Biochemist: Which surface of the target does the binder cover, and what are the sequences?

Structural biologist: The target is a VOC family protein from Paenibacillus, possibly one domain of it. The binder, an antibody Fv, covers parts of two helices, a strand and adjoining loops. All structures and binding outcomes here are computed rather than measured.

Biochemist: The target reads: MLVKGFNHLTINVKNLDKSLDFYTQILGLMIRHKGNKDPYLEWGTAWICLVEQENYSENIERKLGFDHIAFYIEEEYFMDAVKVLQENEVHIVRGPIQRGLGWTINFLDPDGIQLELHTSNLEERMKIWK

The starting Fv reads: VH: QVQLQQSGPELVRPGASVKMSCKASGYTFTSYYIHWVKQRPGQALEWIGMIGVKTGIATLNQKFRGKATLNVDKSSNTAYMQLSSLTSEDSAVYYCARYSSLKLYWGQGTTLTVSS VL: DIQMTQSPASLSASVGETVTITCRASENIGLLLTWYQQKQGKSPQLLVYNADDLEEGVPSRFSGSGSGTQFSLKINSLQPEDFGGYFCQHIQNRILTFGGGTKLEVK

Structure prediction before any mutation:
Amino acid sequence: MLVKGFNHLTINVKNLDKSLDFYTQILGLMIRHKGNKDPYLEWGTAWICLVEQENYSENIERKLGFDHIAFYIEEEYFMDAVKVLQENEVHIVRGPIQRGLGWTINFLDPDGIQLELHTSNLEERMKIWK
Amino acid sequence: QVQLQQSGPELVRPGASVKMSCKASGYTFTSYYIHWVKQRPGQALEWIGMIGVKTGIATLNQKFRGKATLNVDKSSNTAYMQLSSLTSEDSAVYYCARYSSLKLYWGQGTTLTVSS
Amino acid sequence: DIQMTQSPASLSASVGETVTITCRASENIGLLLTWYQQKQGKSPQLLVYNADDLEEGVPSRFSGSGSGTQFSLKINSLQPEDFGGYFCQHIQNRILTFGGGTKLEVK
Repeated sequence: MLVKGFNHLTINVKNLDKSLDFYTQILGLMIRHKGNKDPYLEWGTAWICLVEQENYSENIERKLGFDHIAFYIEEEYFMDAVKVLQENEVHIVRGPIQRGLGWTINFLDPDGIQLELHTSNLEERMKIWK
Repeated sequence: QVQLQQSGPELVRPGASVKMSCKASGYTFTSYYIHWVKQRPGQALEWIGMIGVKTGIATLNQKFRGKATLNVDKSSNTAYMQLSSLTSEDSAVYYCARYSSLKLYWGQGTTLTVSS
Repeated sequence: DIQMTQSPASLSASVGETVTITCRASENIGLLLTWYQQKQGKSPQLLVYNADDLEEGVPSRFSGSGSGTQFSLKINSLQPEDFGGYFCQHIQNRILTFGGGTKLEVK
């Protein structure tokens, strides 16, 4: 089985307009496709789909399963991103904090989905473990 | 519904300062920023800058650093812009605007005339 | 910094003609491009947002198209009230950028 990599993430959101403002203006994602309440967004090379689900329960309980997803950001842009998150009163879960040779920050979208920005990658991480 | 009510026209002399206001209503919508835009007669719009409504933190277009100062009064839901050291180049219509739901909502504009 | 290049700067046309105004972005901006009409002495009036979504109350003779770096506003069968100013607008990282504008005049 030859998998080439991560393809996309789909996020259920309660209010699409609120989420679009967050993802496009705070995080800077580009709208590539509008859909019928299921737009496709682009973040660097990442493809993210939002799907409006007004009646779904909020993600407020700790459960087994998905915890968060991390996206790569160059170290030179990391503190500017932290400043943007803080200035917009985004819910920061933890960070900015140093993890090995990299920096991370974890925060929530409007529906409580946890996102992370990370300056390092697996290759660099494995160098430390040796 | 979002409404932005701007202060009335201003006639000032060169070298003076002026402060204009932009009062927001329609409080059921969250706004992160109020934008300010300049338009000289017959010319294109220029972005002056923006200010975070909750934080009071402003970002200015480099061109307007030292010229414009942005403030917000959260208790009155009003944004302010002060222009200093006025010259004839500052004669323009000034708009405030709010971005929400992929749209800009514009104020009616404030006309500034700087006359010797 | 994203720059918006709008053309033409001025355009003469007769009632009943079809005209097209274009905006080019200096880099890929996806679909987030907005068109306004502006009459002299008035604030901008929204025509089209998100590239091709027509604002409520705007006549269907207006249409937007494009994505990425090339966008167009088309006005079919011009009416007398359509003469005036037009411009495009983009917002990225909370920074507004505007096209240089097009003055549409009656021939």

Structural biologist: Numbering runs sequentially along each chain. Binder residues are labelled heavy or light, and all others are the target's.

Biochemist: Heavy Tyr99→Glu replaces a ring resting against Gln25. Is it beneficial, detrimental or neutral?

Structural biologist: Beneficial, in the prediction, so it becomes the running best. The glutamate sits near Asp21, an unfavorable pairing of charges. However, light Leu32 now reaches Ile31, heavy Leu102 shifts from Ile31 to Gln25, and light Asn93 hydrogen-bonds to the Gln25 backbone. Removing the ring may let these neighbors settle.

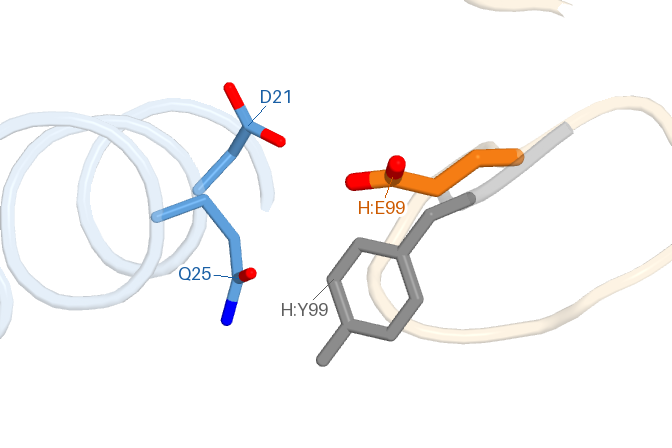
Heavy Tyr99→Glu beside Asp21 and Gln25, with the old side chain gray, the new one orange and target residues blue. Throughout, dashed lines are the polar contacts of just the one model drawn; the text goes by what most predictions agree on, which may be fewer bonds.

Biochemist: Light Arg94, in CDR-L3, forms a salt bridge with Asp21, lies against Gln25 and bonds to it through its backbone. Does light Arg94→Asn weaken or strengthen association?

Structural biologist: It greatly weakens predicted association, leaving no reliable pose. Asparagine probably lacks the reach and charge to hold Asp21.

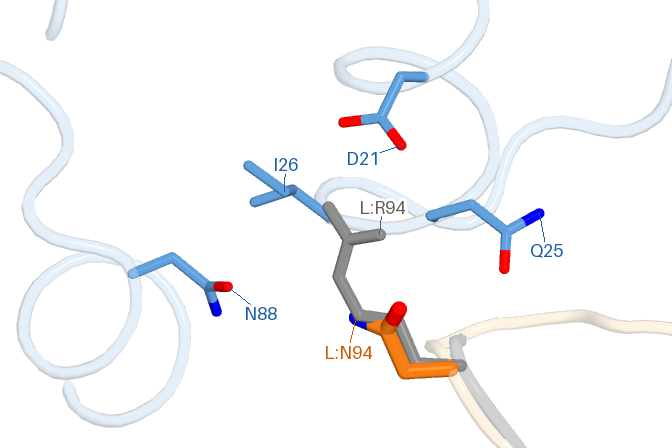
Light Arg94→Asn overlaid on the earlier pose, with Asp21, Gln25, Ile26 and Asn88.

Biochemist: Would light Arg94→Thr, replacing those same contacts, improve our hit?

Structural biologist: No, it is a large predicted setback, again without a dependable pose. Threonine is also short and uncharged, suggesting that this version of the interface relies on arginine.

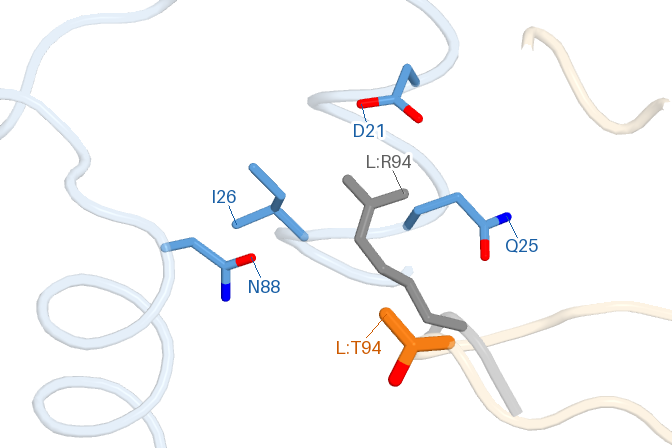
Light Arg94→Thr overlaid on the earlier pose, with Asp21, Gln25, Ile26 and Asn88.

Biochemist: Consider heavy Leu102→Arg with light Leu31→Val/Asp52→Leu/Asn93→Asp. Heavy Leu102 touches Gln25, and light Asn93 hydrogen-bonds to it. Light Leu31 pairs backbones with Ile31 and covers the stretch through Lys34, which light Asp52 bridges. How would you label this mutant?

Structural biologist: Detrimental, as modelled, and the pose changes. The arginine finds Met30, the Ile31 backbone and Glu42, but approaches the positive Arg32. Light Val31 and light Leu52 make no lasting contact, while light Asp93 only grazes Met30 and Gly44. Losing the strand pairing may matter, though no substitution is isolated.

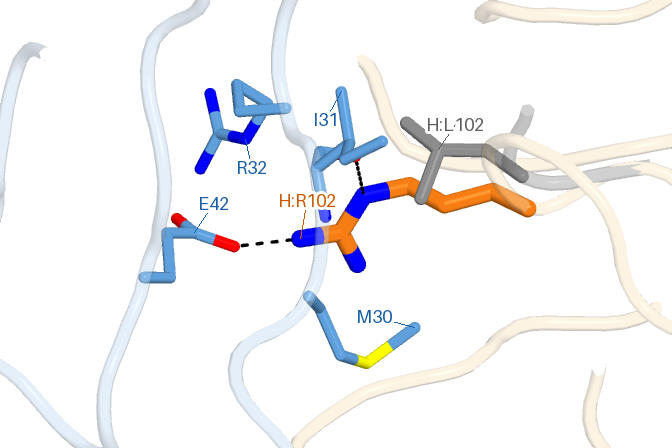
Heavy Leu102→Arg with Met30, Ile31, Arg32 and Glu42, the old binder overlaid on the new pose.

Biochemist: Heavy Ser101, in CDR-H3, sits against Asp17. What does heavy Ser101→Gly do to association?

Structural biologist: It weakens it in the model. The binder adopts another pose, with the glycine just brushing Met30 and Ile31. Losing the side chain and adding flexibility may unsettle the loop.

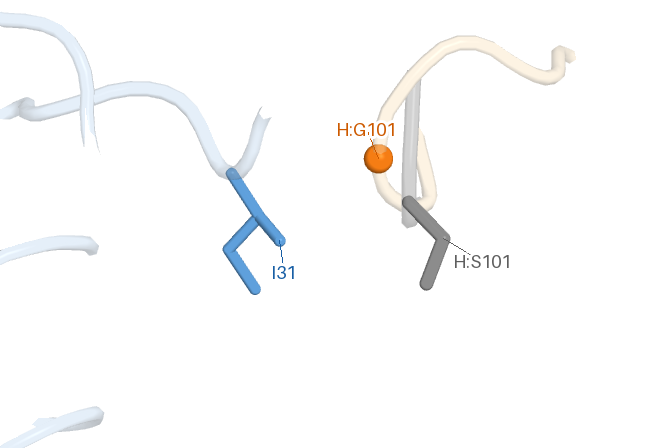
Heavy Ser101→Gly with Ile31, the old binder overlaid on the new pose.

Biochemist: Heavy Lys54→His with light Asp52→Tyr/Asp53→Trp/Arg94→Asp replaces salt bridges from heavy Lys54 to Glu89, both light aspartates to Lys34, and light Arg94 to Asp21. Is it worth swapping in?

Structural biologist: No, the predicted setback is large, and no convincing pose emerges. An aspartate facing Asp21 could be repelled, but the other substitutions may share the blame.

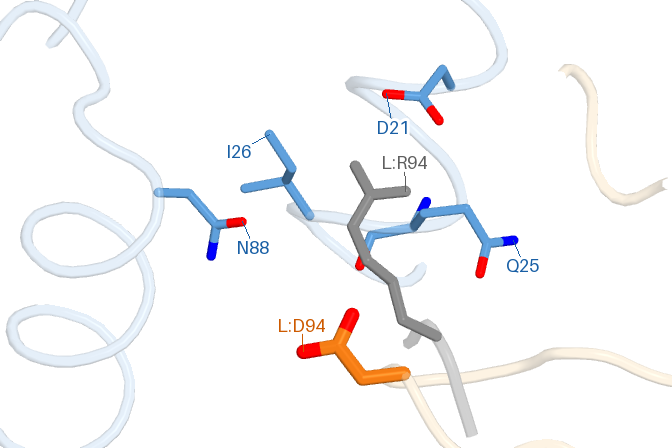
Light Arg94→Asp overlaid on the earlier pose, with Asp21, Gln25, Ile26 and Asn88.

Biochemist: Heavy Glu99 lies near Asp21, and light Leu32 touches Thr24 and Ile31. Which label fits heavy Glu99→Asn with light Leu32→Met?

Structural biologist: Beneficial, by prediction, and both carry forward. The asparagine lightly touches Asp21 and Gln25, while the methionine adds Met30 to leucine's contacts. Heavy Ser101 also gains a backbone bond to Asp21. Relieved repulsion and broader hydrophobic packing are both plausible, and cannot be separated here.

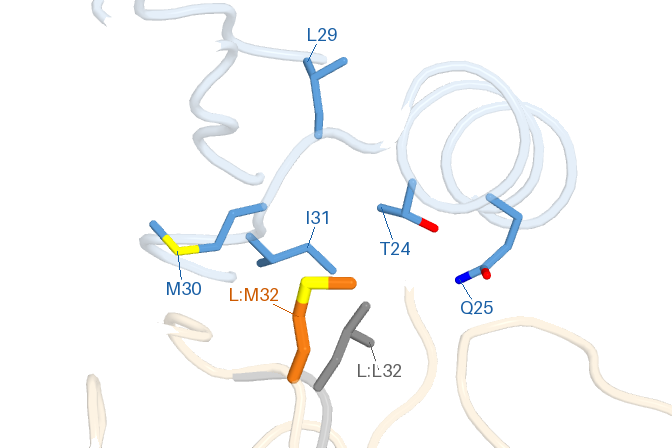
Light Leu32→Met with Thr24, Gln25, Leu29, Met30 and Ile31.

Biochemist: Take heavy Tyr33→Phe/Val53→Leu/Thr55→Gly with light Leu31→Ile. Heavy Tyr33 hydrogen-bonds to Asn88, heavy Val53 has no stable contact, and heavy Thr55 touches Glu89. Light Leu31 pairs backbones with Ile31 and lies along Arg32 to Lys34. Weaker or stronger?

Structural biologist: Stronger, as computed, making this the running best. The phenylalanine packs against Ile26 and Asn88, and light Ile31 keeps the backbone pairing while also packing against the target's Ile31. Heavy Leu53 stays out of steady contact, and heavy Gly55 skims Glu87 and Glu89. Heavy Asn99 gains a hydrogen bond to Asp21, while heavy Lys54 loses its salt bridge. Better nonpolar packing may explain the gain, but the credit belongs to the set.

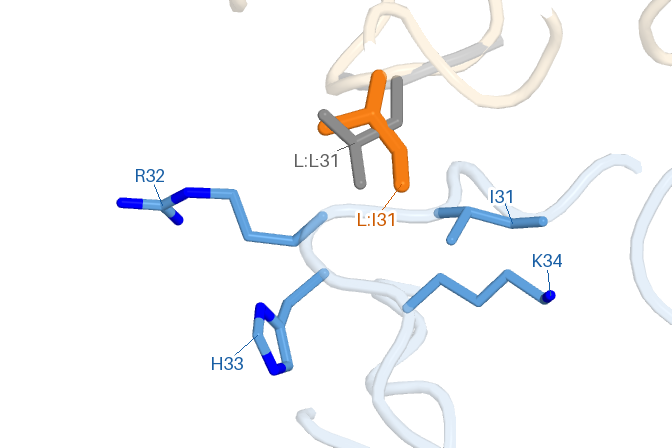
Light Leu31→Ile with the target's Ile31, Arg32, His33 and Lys34.

Biochemist: Light Asp53, in CDR-L2, forms a salt bridge with Lys34. Would light Asp53→Leu improve things?

Structural biologist: No, it is predicted to be a lateral change, so the aspartate stays. Leucine makes no sustained contact and heavy Asn99 loses its bond to Asp21, while heavy Tyr32 picks up Phe22 and Ile26. The salt bridge may be worth little, or the new packing may compensate.

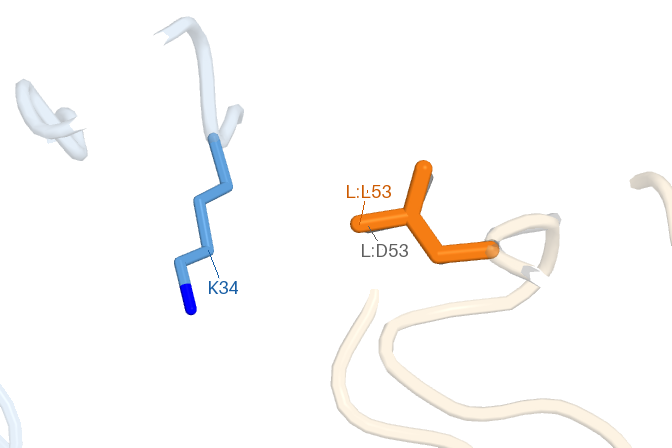
Light Asp53→Leu with Lys34.

Biochemist: Light Asn28 touches Met30, light Gln92 bonds to the Gly28 backbone, and light Asn93 and light Arg94 hydrogen-bond along Thr24 to Ile26. How do you label light Asn28→Phe/Gln92→Leu/Asn93→His/Arg94→Ser?

Structural biologist: Detrimental, in the model. The phenylalanine adds Arg32, the leucine trades a hydrogen bond for packing on Thr24 and Gly28, and the histidine adds a bond to Ile26. Serine keeps bonds to Gln25 but loses arginine's packing there and its bond to Ile26, and light Ile91 loses its bond to Gln25. The polar network may outweigh the added packing. A pose survives without arginine this time, perhaps because this background no longer uses its salt bridge.

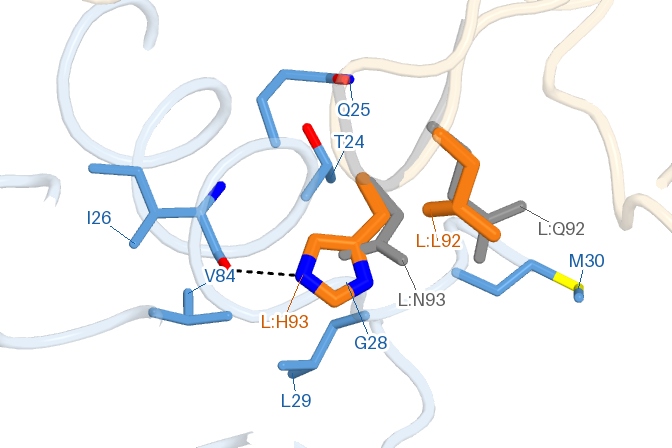
Light Gln92→Leu/Asn93→His with Thr24, Gln25, Ile26, Gly28, Leu29, Met30 and Val84.

Biochemist: Heavy Tyr32, in CDR-H1, leans on Asp21. Does heavy Tyr32→Leu strengthen or weaken association?

Structural biologist: Neither, by prediction, and the tyrosine stays. Leucine has no persistent contact, so the ring probably contributes little.

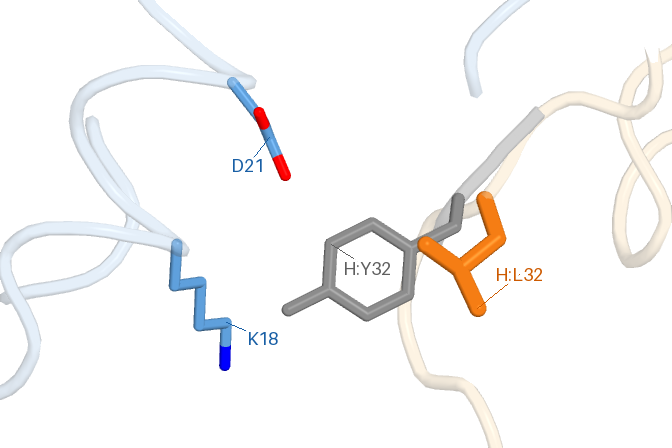
Heavy Tyr32→Leu with Lys18 and Asp21.

Biochemist: Light Gly30 grazes Met30 and Ile31, and light Ile91 bonds to Gln25 through its backbone. Would light Gly30→Leu/Ile91→Leu be an upgrade?

Structural biologist: No, a predicted setback. Light Leu30 contacts Met30, Ile31, Arg32 and Glu42, and light Leu91 rests on Gln25 without the bond. Light Ile31 loses its backbone pairing with the strand. Added bulk may pry CDR-L1 away, although either substitution could be responsible.

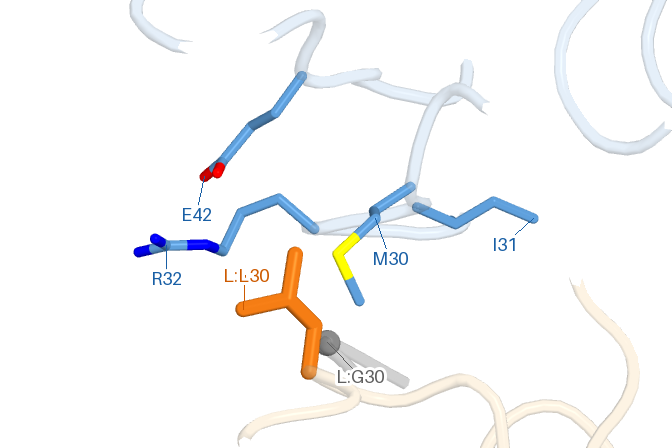
Light Gly30→Leu with Met30, Ile31, Arg32 and Glu42.

Biochemist: Light Met32 nestles against Thr24, Met30 and Ile31. What label does light Met32→Glu get?

Structural biologist: Strongly detrimental, as computed. In a different pose, the glutamate pairs with Arg32 but lies near the negative Glu42. The largely nonpolar patch probably cannot accommodate a charge.

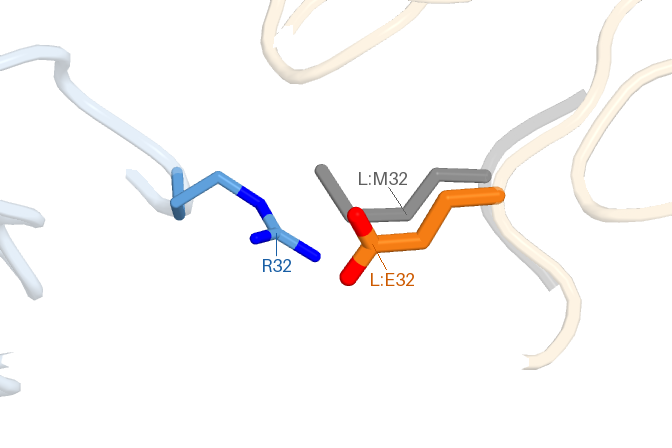
Light Met32→Glu with Arg32, the old binder overlaid on the new pose.

Biochemist: Light Ile29 only brushes Met30 and Ile31. How does light Ile29→Leu affect association?

Structural biologist: It neither strengthens nor weakens it in the model, and is not kept. Leucine makes the same faint contacts, as suits a similar side chain, although heavy Asn99 loses its bond to Asp21.

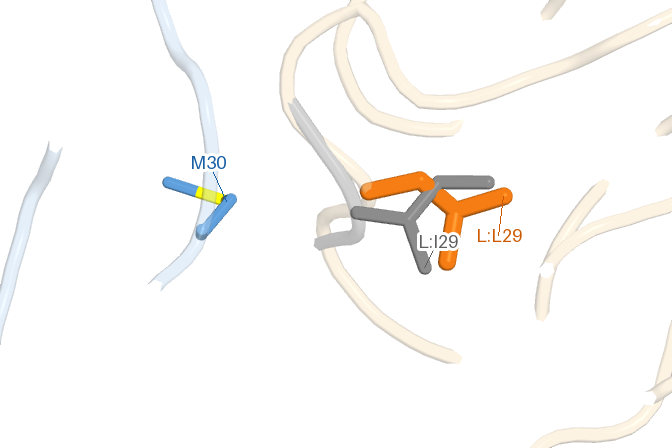
Light Ile29→Leu with Met30.

Biochemist: Which design is best overall?

Structural biologist: The one carrying heavy Tyr33→Phe/Val53→Leu/Thr55→Gly/Tyr99→Asn and light Leu31→Ile/Leu32→Met. It is predicted to bind far better than the start, with a confidently modelled interface.

Its sequence is: VH: QVQLQQSGPELVRPGASVKMSCKASGYTFTSYFIHWVKQRPGQALEWIGMIGLKGGIATLNQKFRGKATLNVDKSSNTAYMQLSSLTSEDSAVYYCARNSSLKLYWGQGTTLTVSS VL: DIQMTQSPASLSASVGETVTITCRASENIGIMLTWYQQKQGKSPQLLVYNADDLEEGVPSRFSGSGSGTQFSLKINSLQPEDFGGYFCQHIQNRILTFGGGTKLEVK

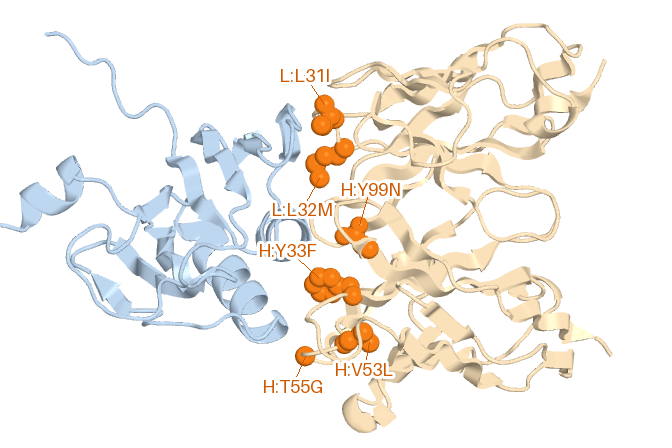
The final complex, with the target pale blue, the binder pale orange and side chains that differ from the start as orange spheres.

Biochemist: So what does this target want?

Structural biologist: The predictions favor hydrophobic residues at light 31 and 32, the first pairing backbones with the target's Ile31, the second filling the patch of Thr24, Met30 and Ile31. They favor CDR-L3 hydrogen bonds along Thr24 to Gly28, with arginine at light 94, and serine at heavy 101 beside Asp17 and Asp21. Neutral asparagine at heavy 99 and phenylalanine at heavy 33 fit well, though both arrive alongside other substitutions. Heavy 32, light 29 and light 53 tolerate leucine. The predictions argue against a negative charge at light 32, short side chains at light 94, glycine at heavy 101 and, less certainly, bulk at light 30.